# Mutating a minibinder against an Acidithiobacillus ferredoxin

The target was an iron-sulfur-binding 4Fe-4S ferredoxin from Acidithiobacillus, or possibly one domain of it.

Target sequence: MGANDDMDPLLKPQTPMHEQERTPEFTEATAPKGLQHNHRVKAGVWGRLTVLEGALRYCLEDGSGRHWVLRADDSVWIPPDVPHRVEFMGPTRFYLSFWH

Starting binder: MNPAAEIIMAFVNAYMPDRGDPDVRRARRLVELYFRAYARGGGGSRRAMRRYQRQIEAILRRKAPAFLDLFRRLIRRLLAQ

All structures and binding outcomes here are a model's predictions, and none was measured in the lab.

## 1. A4→Y and A10→T

Making A4→Y and A10→T in the binder's first helix gave a large predicted gain. A4 had lacked a steady partner, whereas tyrosine reached target Q20 and E21 and hydrogen-bonded to the latter. Threonine kept alanine's contact with target V41 and added a hydrogen bond to the K42 backbone. Both new side chains combine a packing surface with a hydroxyl, and either could explain the gain. This mutant became the parent sequence.

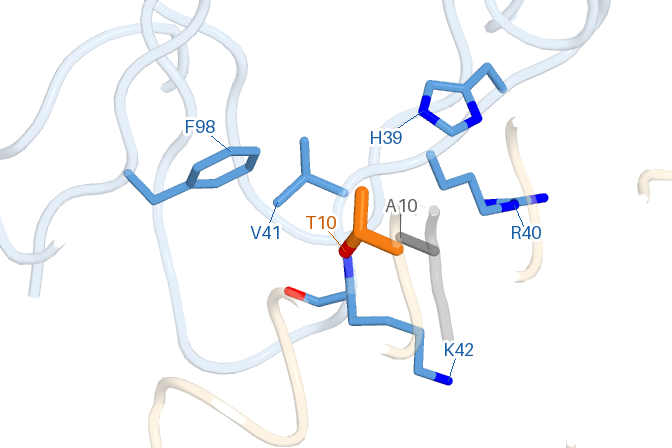
A10→T beside target V41 and K42, with the old side chain in gray, the new one in orange and target residues in blue. In every panel, a dashed line is a polar contact in that particular model; the text counts only contacts that most of the models share.

## 2. P3→L and T10→Y

With P3→L and T10→Y, both in helix 1, the design ranked about the same. Leucine exchanged target H100 for V45. The tyrosine spread across target L35, V41, L96 and F98 and hydrogen-bonded to H84, but threonine's bond to the K42 backbone was gone. The broader footprint brought no net benefit, so the parent sequence stayed.

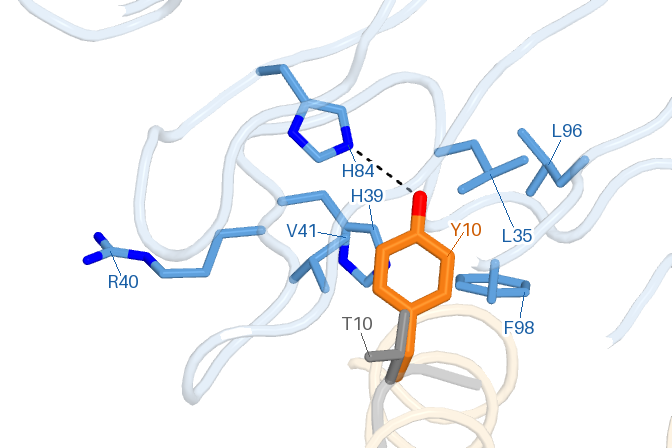
T10→Y among target residues including L35, V41, H84 and F98.

## 3. Y15→M and L74→R

Pairing Y15→M in helix 1 with L74→R in helix 4 made binding far less likely, by the model. Y15 had rested against target P32, and L74 against target E21. The mutant could not be placed reliably on the target, so its contacts offered no explanation. Both mutations were dropped.

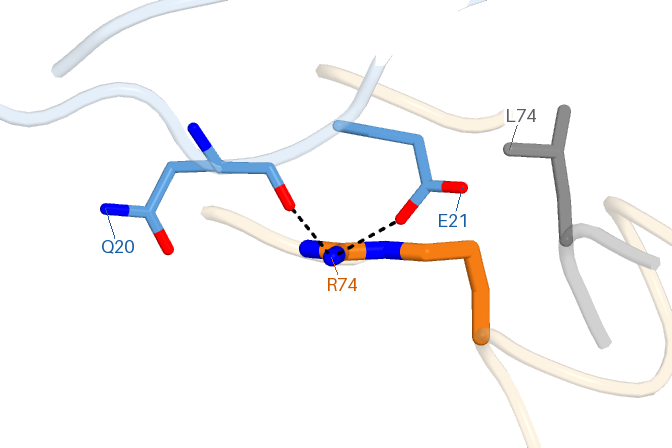
L74→R shown with target Q20 and E21.

## 4. L74→I

On its own, L74→I ranked lower and was set aside. Isoleucine still touched target E21, but binder Y4 lost its hydrogen bond to that residue and its contact with target Q20. Side-chain shape at position 74 may therefore affect how Y4 sits against their shared partner.

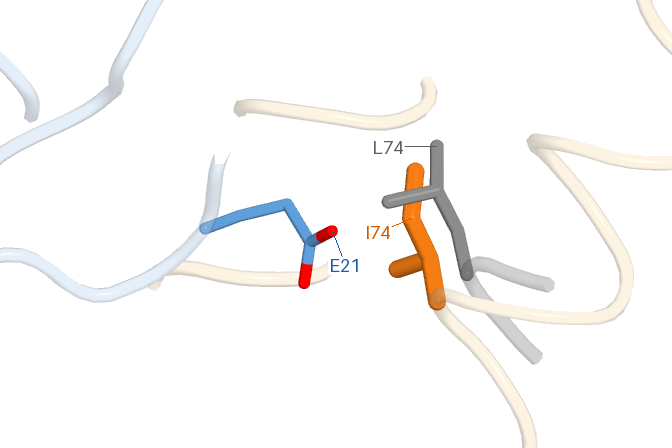
L74→I next to target E21.

## 5. A14→M and M16→V

A14→M, late in helix 1, and M16→V, in the following loop, produced a large predicted loss. Methionine kept alanine's contact with target P32 and its backbone bond to G34, and extended to L35, H39 and L96. Position 16 had no steady partner before or after. Further away, binder Y4 lost its hydrogen bond to target E21, perhaps because the added bulk reseated the helix. Neither mutation was kept.

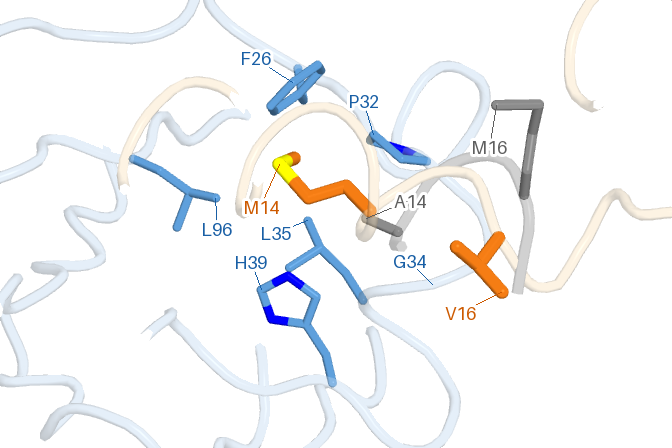
A14→M and M16→V with target residues including P32, L35, H39 and L96.

## 6. E6→S

E6→S, in helix 1, was expected to enhance affinity greatly. Like glutamate, serine lay against target K42 and V45, but it also hydrogen-bonded to the A43 backbone, and binder I7 regained a contact with target V45. A small residue probably fits this spot better than a long, charged one, even with a lysine nearby. S6 entered the parent sequence.

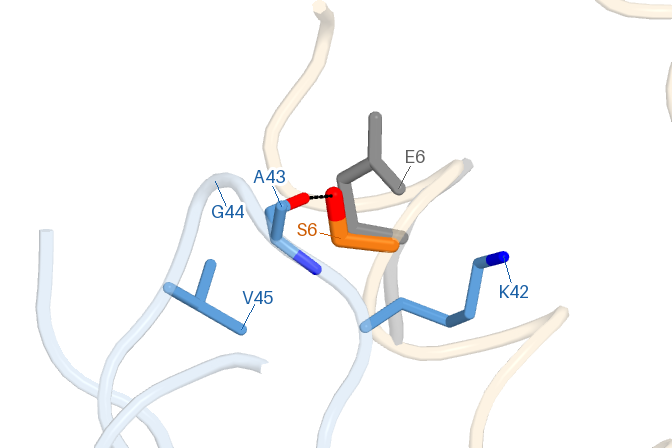
E6→S alongside target K42, A43, G44 and V45.

## 7. A14→E and R73→V

The mutant carrying A14→E and, in helix 4, R73→V ranked far lower and was discarded. Glutamate hydrogen-bonded to target H39 but gave up the backbone bond to G34. Valine still touched target E21, yet could not replace arginine's salt bridge there or its bond to the R22 backbone. The binder also shifted on the target, and either mutation could have been responsible.

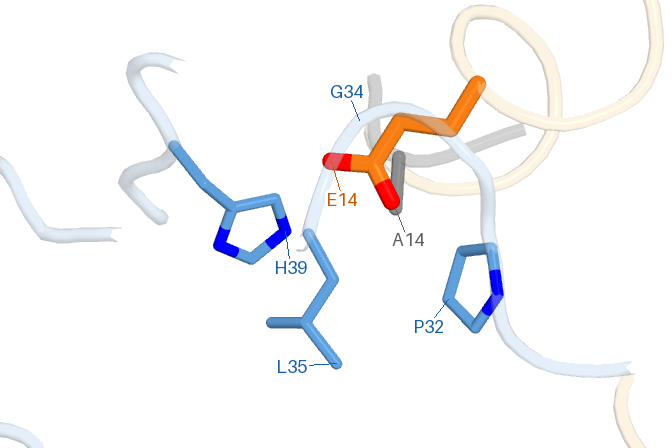
A14→E near target P32, G34, L35 and H39.

## 8. A14→N

A14→N alone was expected to hurt badly. Asparagine retained the backbone bond to target G34 and added one to the R40 backbone, but left P32. At the helix's other end, binder Y4 lost its contact with target Q20 and its bond to E21. This suggested that a residue larger than alanine here can disturb distant contacts. The parent sequence kept A14.

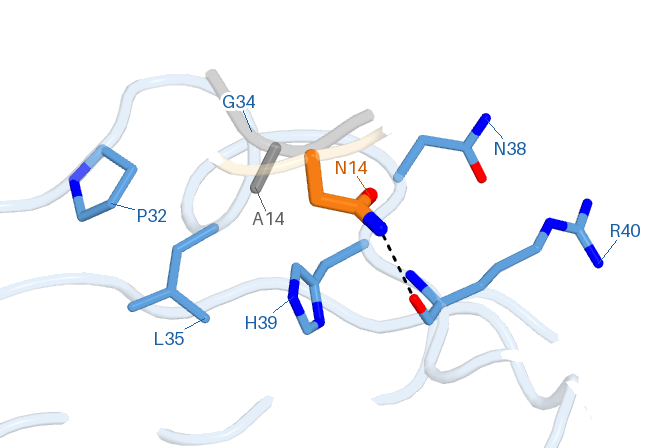
A14→N with target residues including P32, G34, H39 and R40.

## 9. A5→Y

A5→Y, in helix 1, left predicted binding essentially unchanged. Alanine had made no steady contact, while tyrosine leaned on target K42. An aromatic ring can lie along a lysine's hydrocarbon stem, but this extra contact apparently added little, and it was not carried forward.

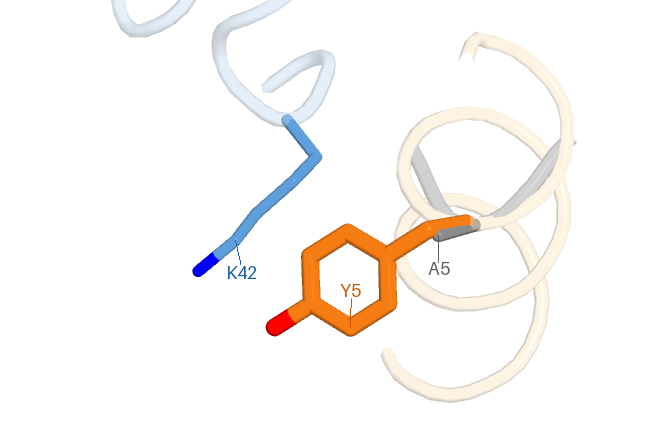
A5→Y beside target K42.

## 10. P3→L and Y4→L

Together, P3→L and Y4→L made the design much less likely to bind, by the model. L3 kept proline's target partners, Q20 and H100, and added V45. L4, shorter than tyrosine and without a hydroxyl, lost hold of target Q20 and E21. Since P3→L had appeared in a neutral pair, losing Y4 was the likelier cause, though it was not isolated. The parent sequence stood.

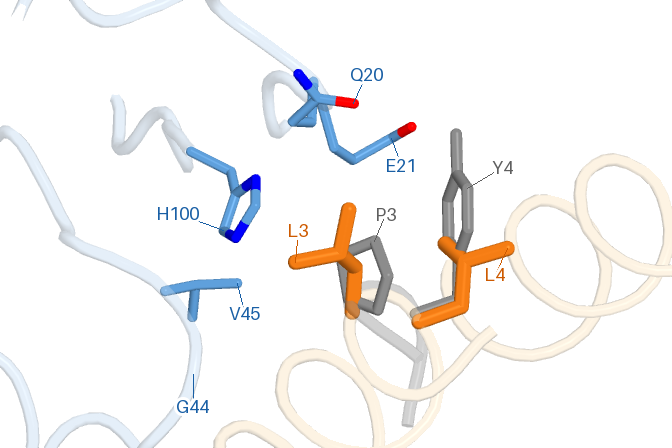
P3→L and Y4→L with target residues including Q20, E21, V45 and H100.

## 11. F11→L and N13→D

The helix 1 pair F11→L and N13→D ranked higher. Phenylalanine had touched target T23, F26, P32, L96 and F98, of which leucine kept only F98. Asparagine had merely grazed target K42, whereas the negatively charged aspartate formed a salt bridge with it. Binder I7, T10 and A14 also picked up contacts. Charge pairing, a closer fit around the smaller leucine, or both may have helped, and both mutations joined the parent sequence.

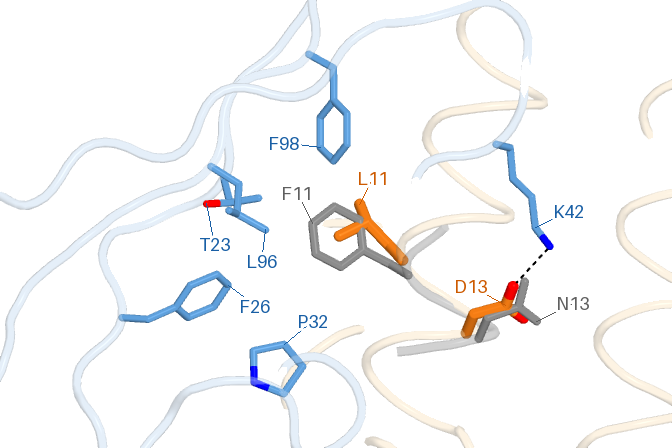
F11→L and N13→D with target residues including F26, K42 and F98.

## 12. P3→S and A14→Q

P3→S with A14→Q was expected to reduce affinity. Serine replaced proline's packing against target Q20 and H100 with a hydrogen bond to Q20. Glutamine bonded to target H39 but lost L35, and binder Y4 stopped bonding to target Q20. The new polar contacts apparently did not repay those losses, and the pair was dropped.

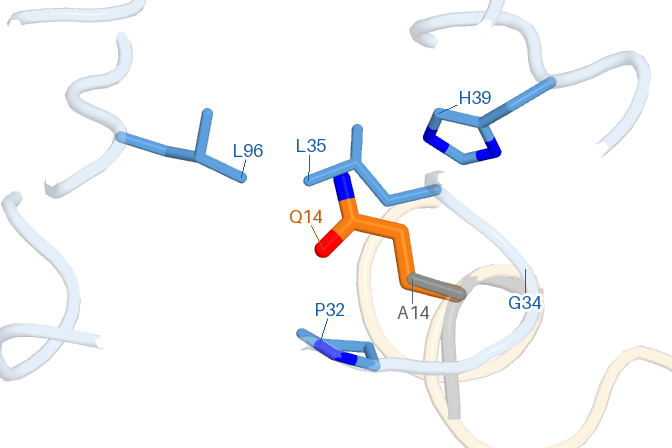
A14→Q near target P32, G34, L35, H39 and L96.

## 13. T10→S and A14→F

Combining T10→S and A14→F brought a predicted loss. Serine preserved the bond to the target's K42 backbone but, lacking threonine's methyl group, no longer touched V41 or F98. Phenylalanine reached target L96 and F98 while leaving L35. Thinner packing at position 10 or crowding at 14 could explain the result, and neither mutation was retained.

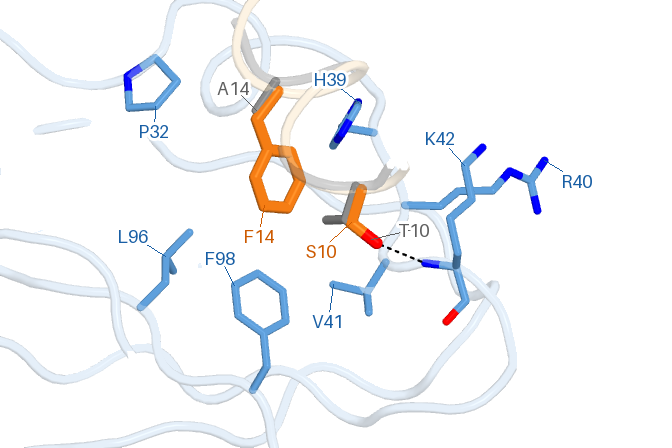
A14→F and T10→S with target residues including V41, K42, L96 and F98.

## 14. Y4→N and L11→T

The Y4→N and L11→T mutant ranked lower. Asparagine still hydrogen-bonded to target Q20, but lost the ring's packing and the bond to E21. Threonine, though more polar than leucine, stayed against target F98. The contacts again pointed toward Y4 without separating the mutations, and the parent sequence was unchanged.

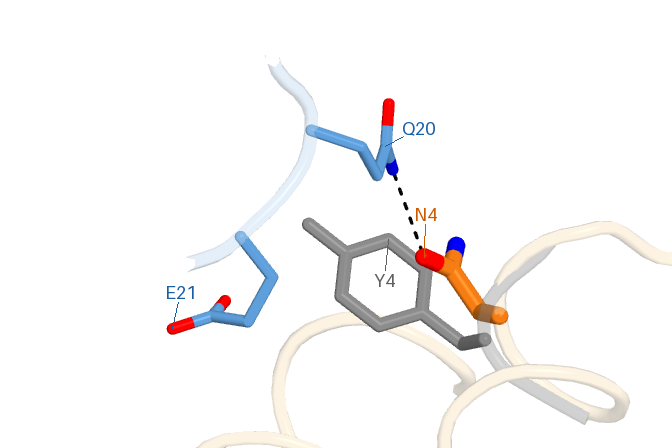
Y4→N beside target Q20 and E21.

## 15. S6→A and R28→Y

S6→A and the helix 2 mutation R28→Y were together expected neither to help nor to hurt. Alanine nestled against target G44 and V45 without serine's bond to A43. Tyrosine replaced a positive charge near target K42 with packing and a hydrogen bond. The effects may have cancelled, or small size may be what matters most at position 6. The pair was not adopted.

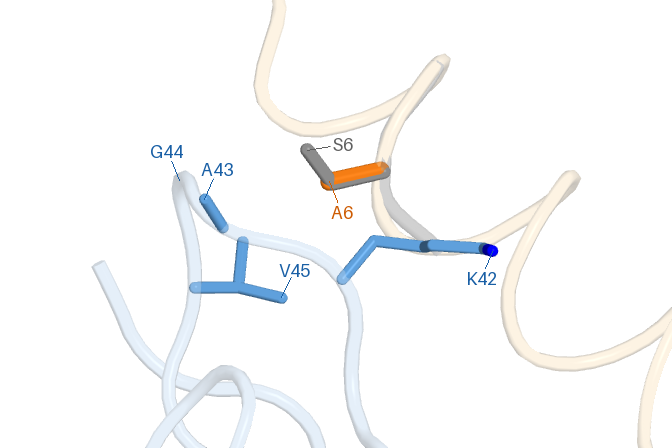
S6→A alongside target K42, A43, G44 and V45.

## 16. L74→K

L74→K made binding less likely, by the model. Lysine added a salt bridge to target E21 and a bond to the R22 backbone. However, binder R73 lost its own bond to that backbone, Y4 its bond to target Q20, and L70 its contact with target T23. As with isoleucine, replacing leucine seemed to unsettle other binder residues, so L74 stayed.

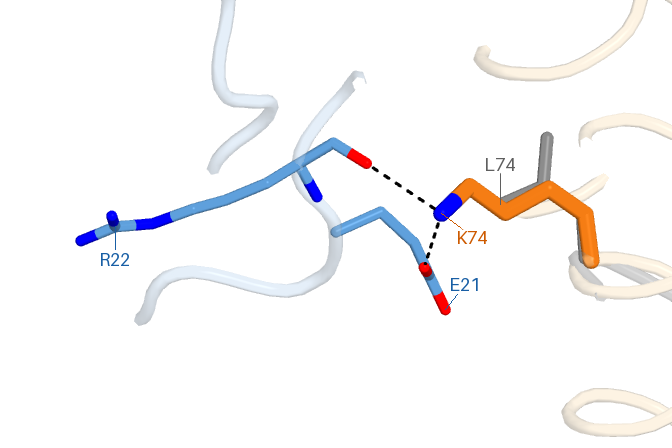
L74→K next to target E21 and R22.

## 17. I7→A and A14→L

In helix 1, I7→A plus A14→L was expected to hurt. Isoleucine had spanned target Q20, E21, V45 and F98, while the short alanine reached only F98. L14 kept the parent sequence's local contacts, but binder Y4 lost its hydrogen bonds to target Q20 and E21. Either a gap at position 7 or bulk at 14 was a plausible cause, and both mutations were left out.

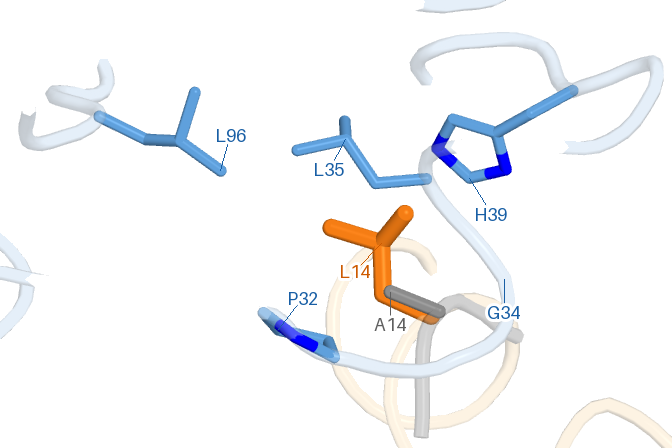
A14→L among target P32, G34, L35, H39 and L96.

## 18. D13→H and A14→Y

D13→H with A14→Y gave a predicted loss. Histidine, usually uncharged, touched target K42 without aspartate's salt bridge. Tyrosine reached target L96 and hydrogen-bonded to H84. Meanwhile, binder Y4 traded its bonds to the target's Q20 and E21 side chains for one to the Q20 backbone. Lost charge pairing and added bulk may both have contributed, and the mutant was not kept.

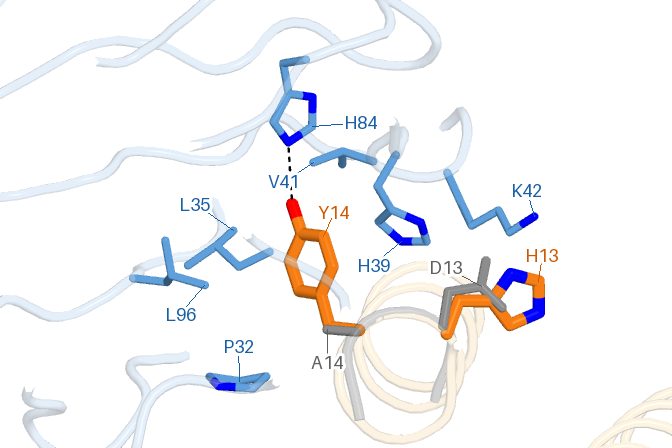
A14→Y and D13→H with target residues including H39, K42, H84 and L96.

## What the predictions favor

The best design was mutant 11, which ranked far higher than the start and had a confidently predicted interface. It carried A4→Y, E6→S, A10→T, F11→L and N13→D.

Final binder: MNPYASIIMTLVDAYMPDRGDPDVRRARRLVELYFRAYARGGGGSRRAMRRYQRQIEAILRRKAPAFLDLFRRLIRRLLAQ

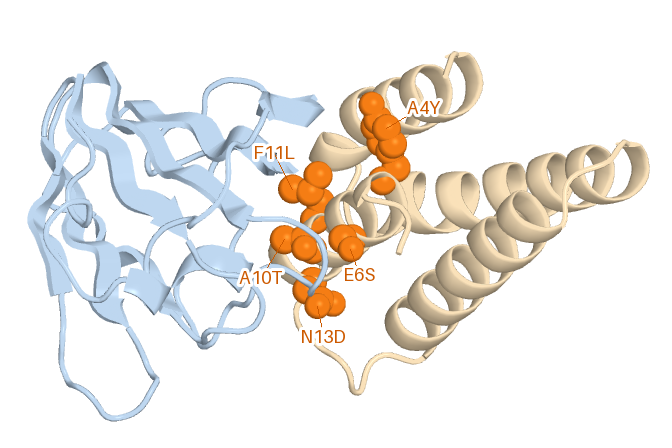
The final complex, with the target in pale blue, the binder in pale orange and side chains that differ from the start as orange spheres.

Helix 1 carried most of the modelled interface. Along it, the predictions favor tyrosine at position 4 to lie against and hydrogen-bond to target Q20 and E21, and a small residue such as serine at 6, beside target A43. They also favor isoleucine at 7 and leucine at 11 against target F98, threonine at 10 for target V41 and the K42 backbone, and aspartate at 13 to pair with that lysine's charge. Of these, only serine 6 was tested alone, so the other preferences are inferred from paired mutations.

Helix 4 supplied support around target E21. There the predictions favor leucine at 74 over isoleucine or lysine, and probably a salt-bridging arginine at 73.

The main thing to avoid is enlarging binder A14, whose backbone bonded to target G34. Every mutant with a bigger residue there ranked lower, although only asparagine was tested alone. More broadly, added contacts often accompanied a predicted loss when Y4's hydrogen bonds were disrupted, so the predictions favor mutations that leave the rest of the interface in place.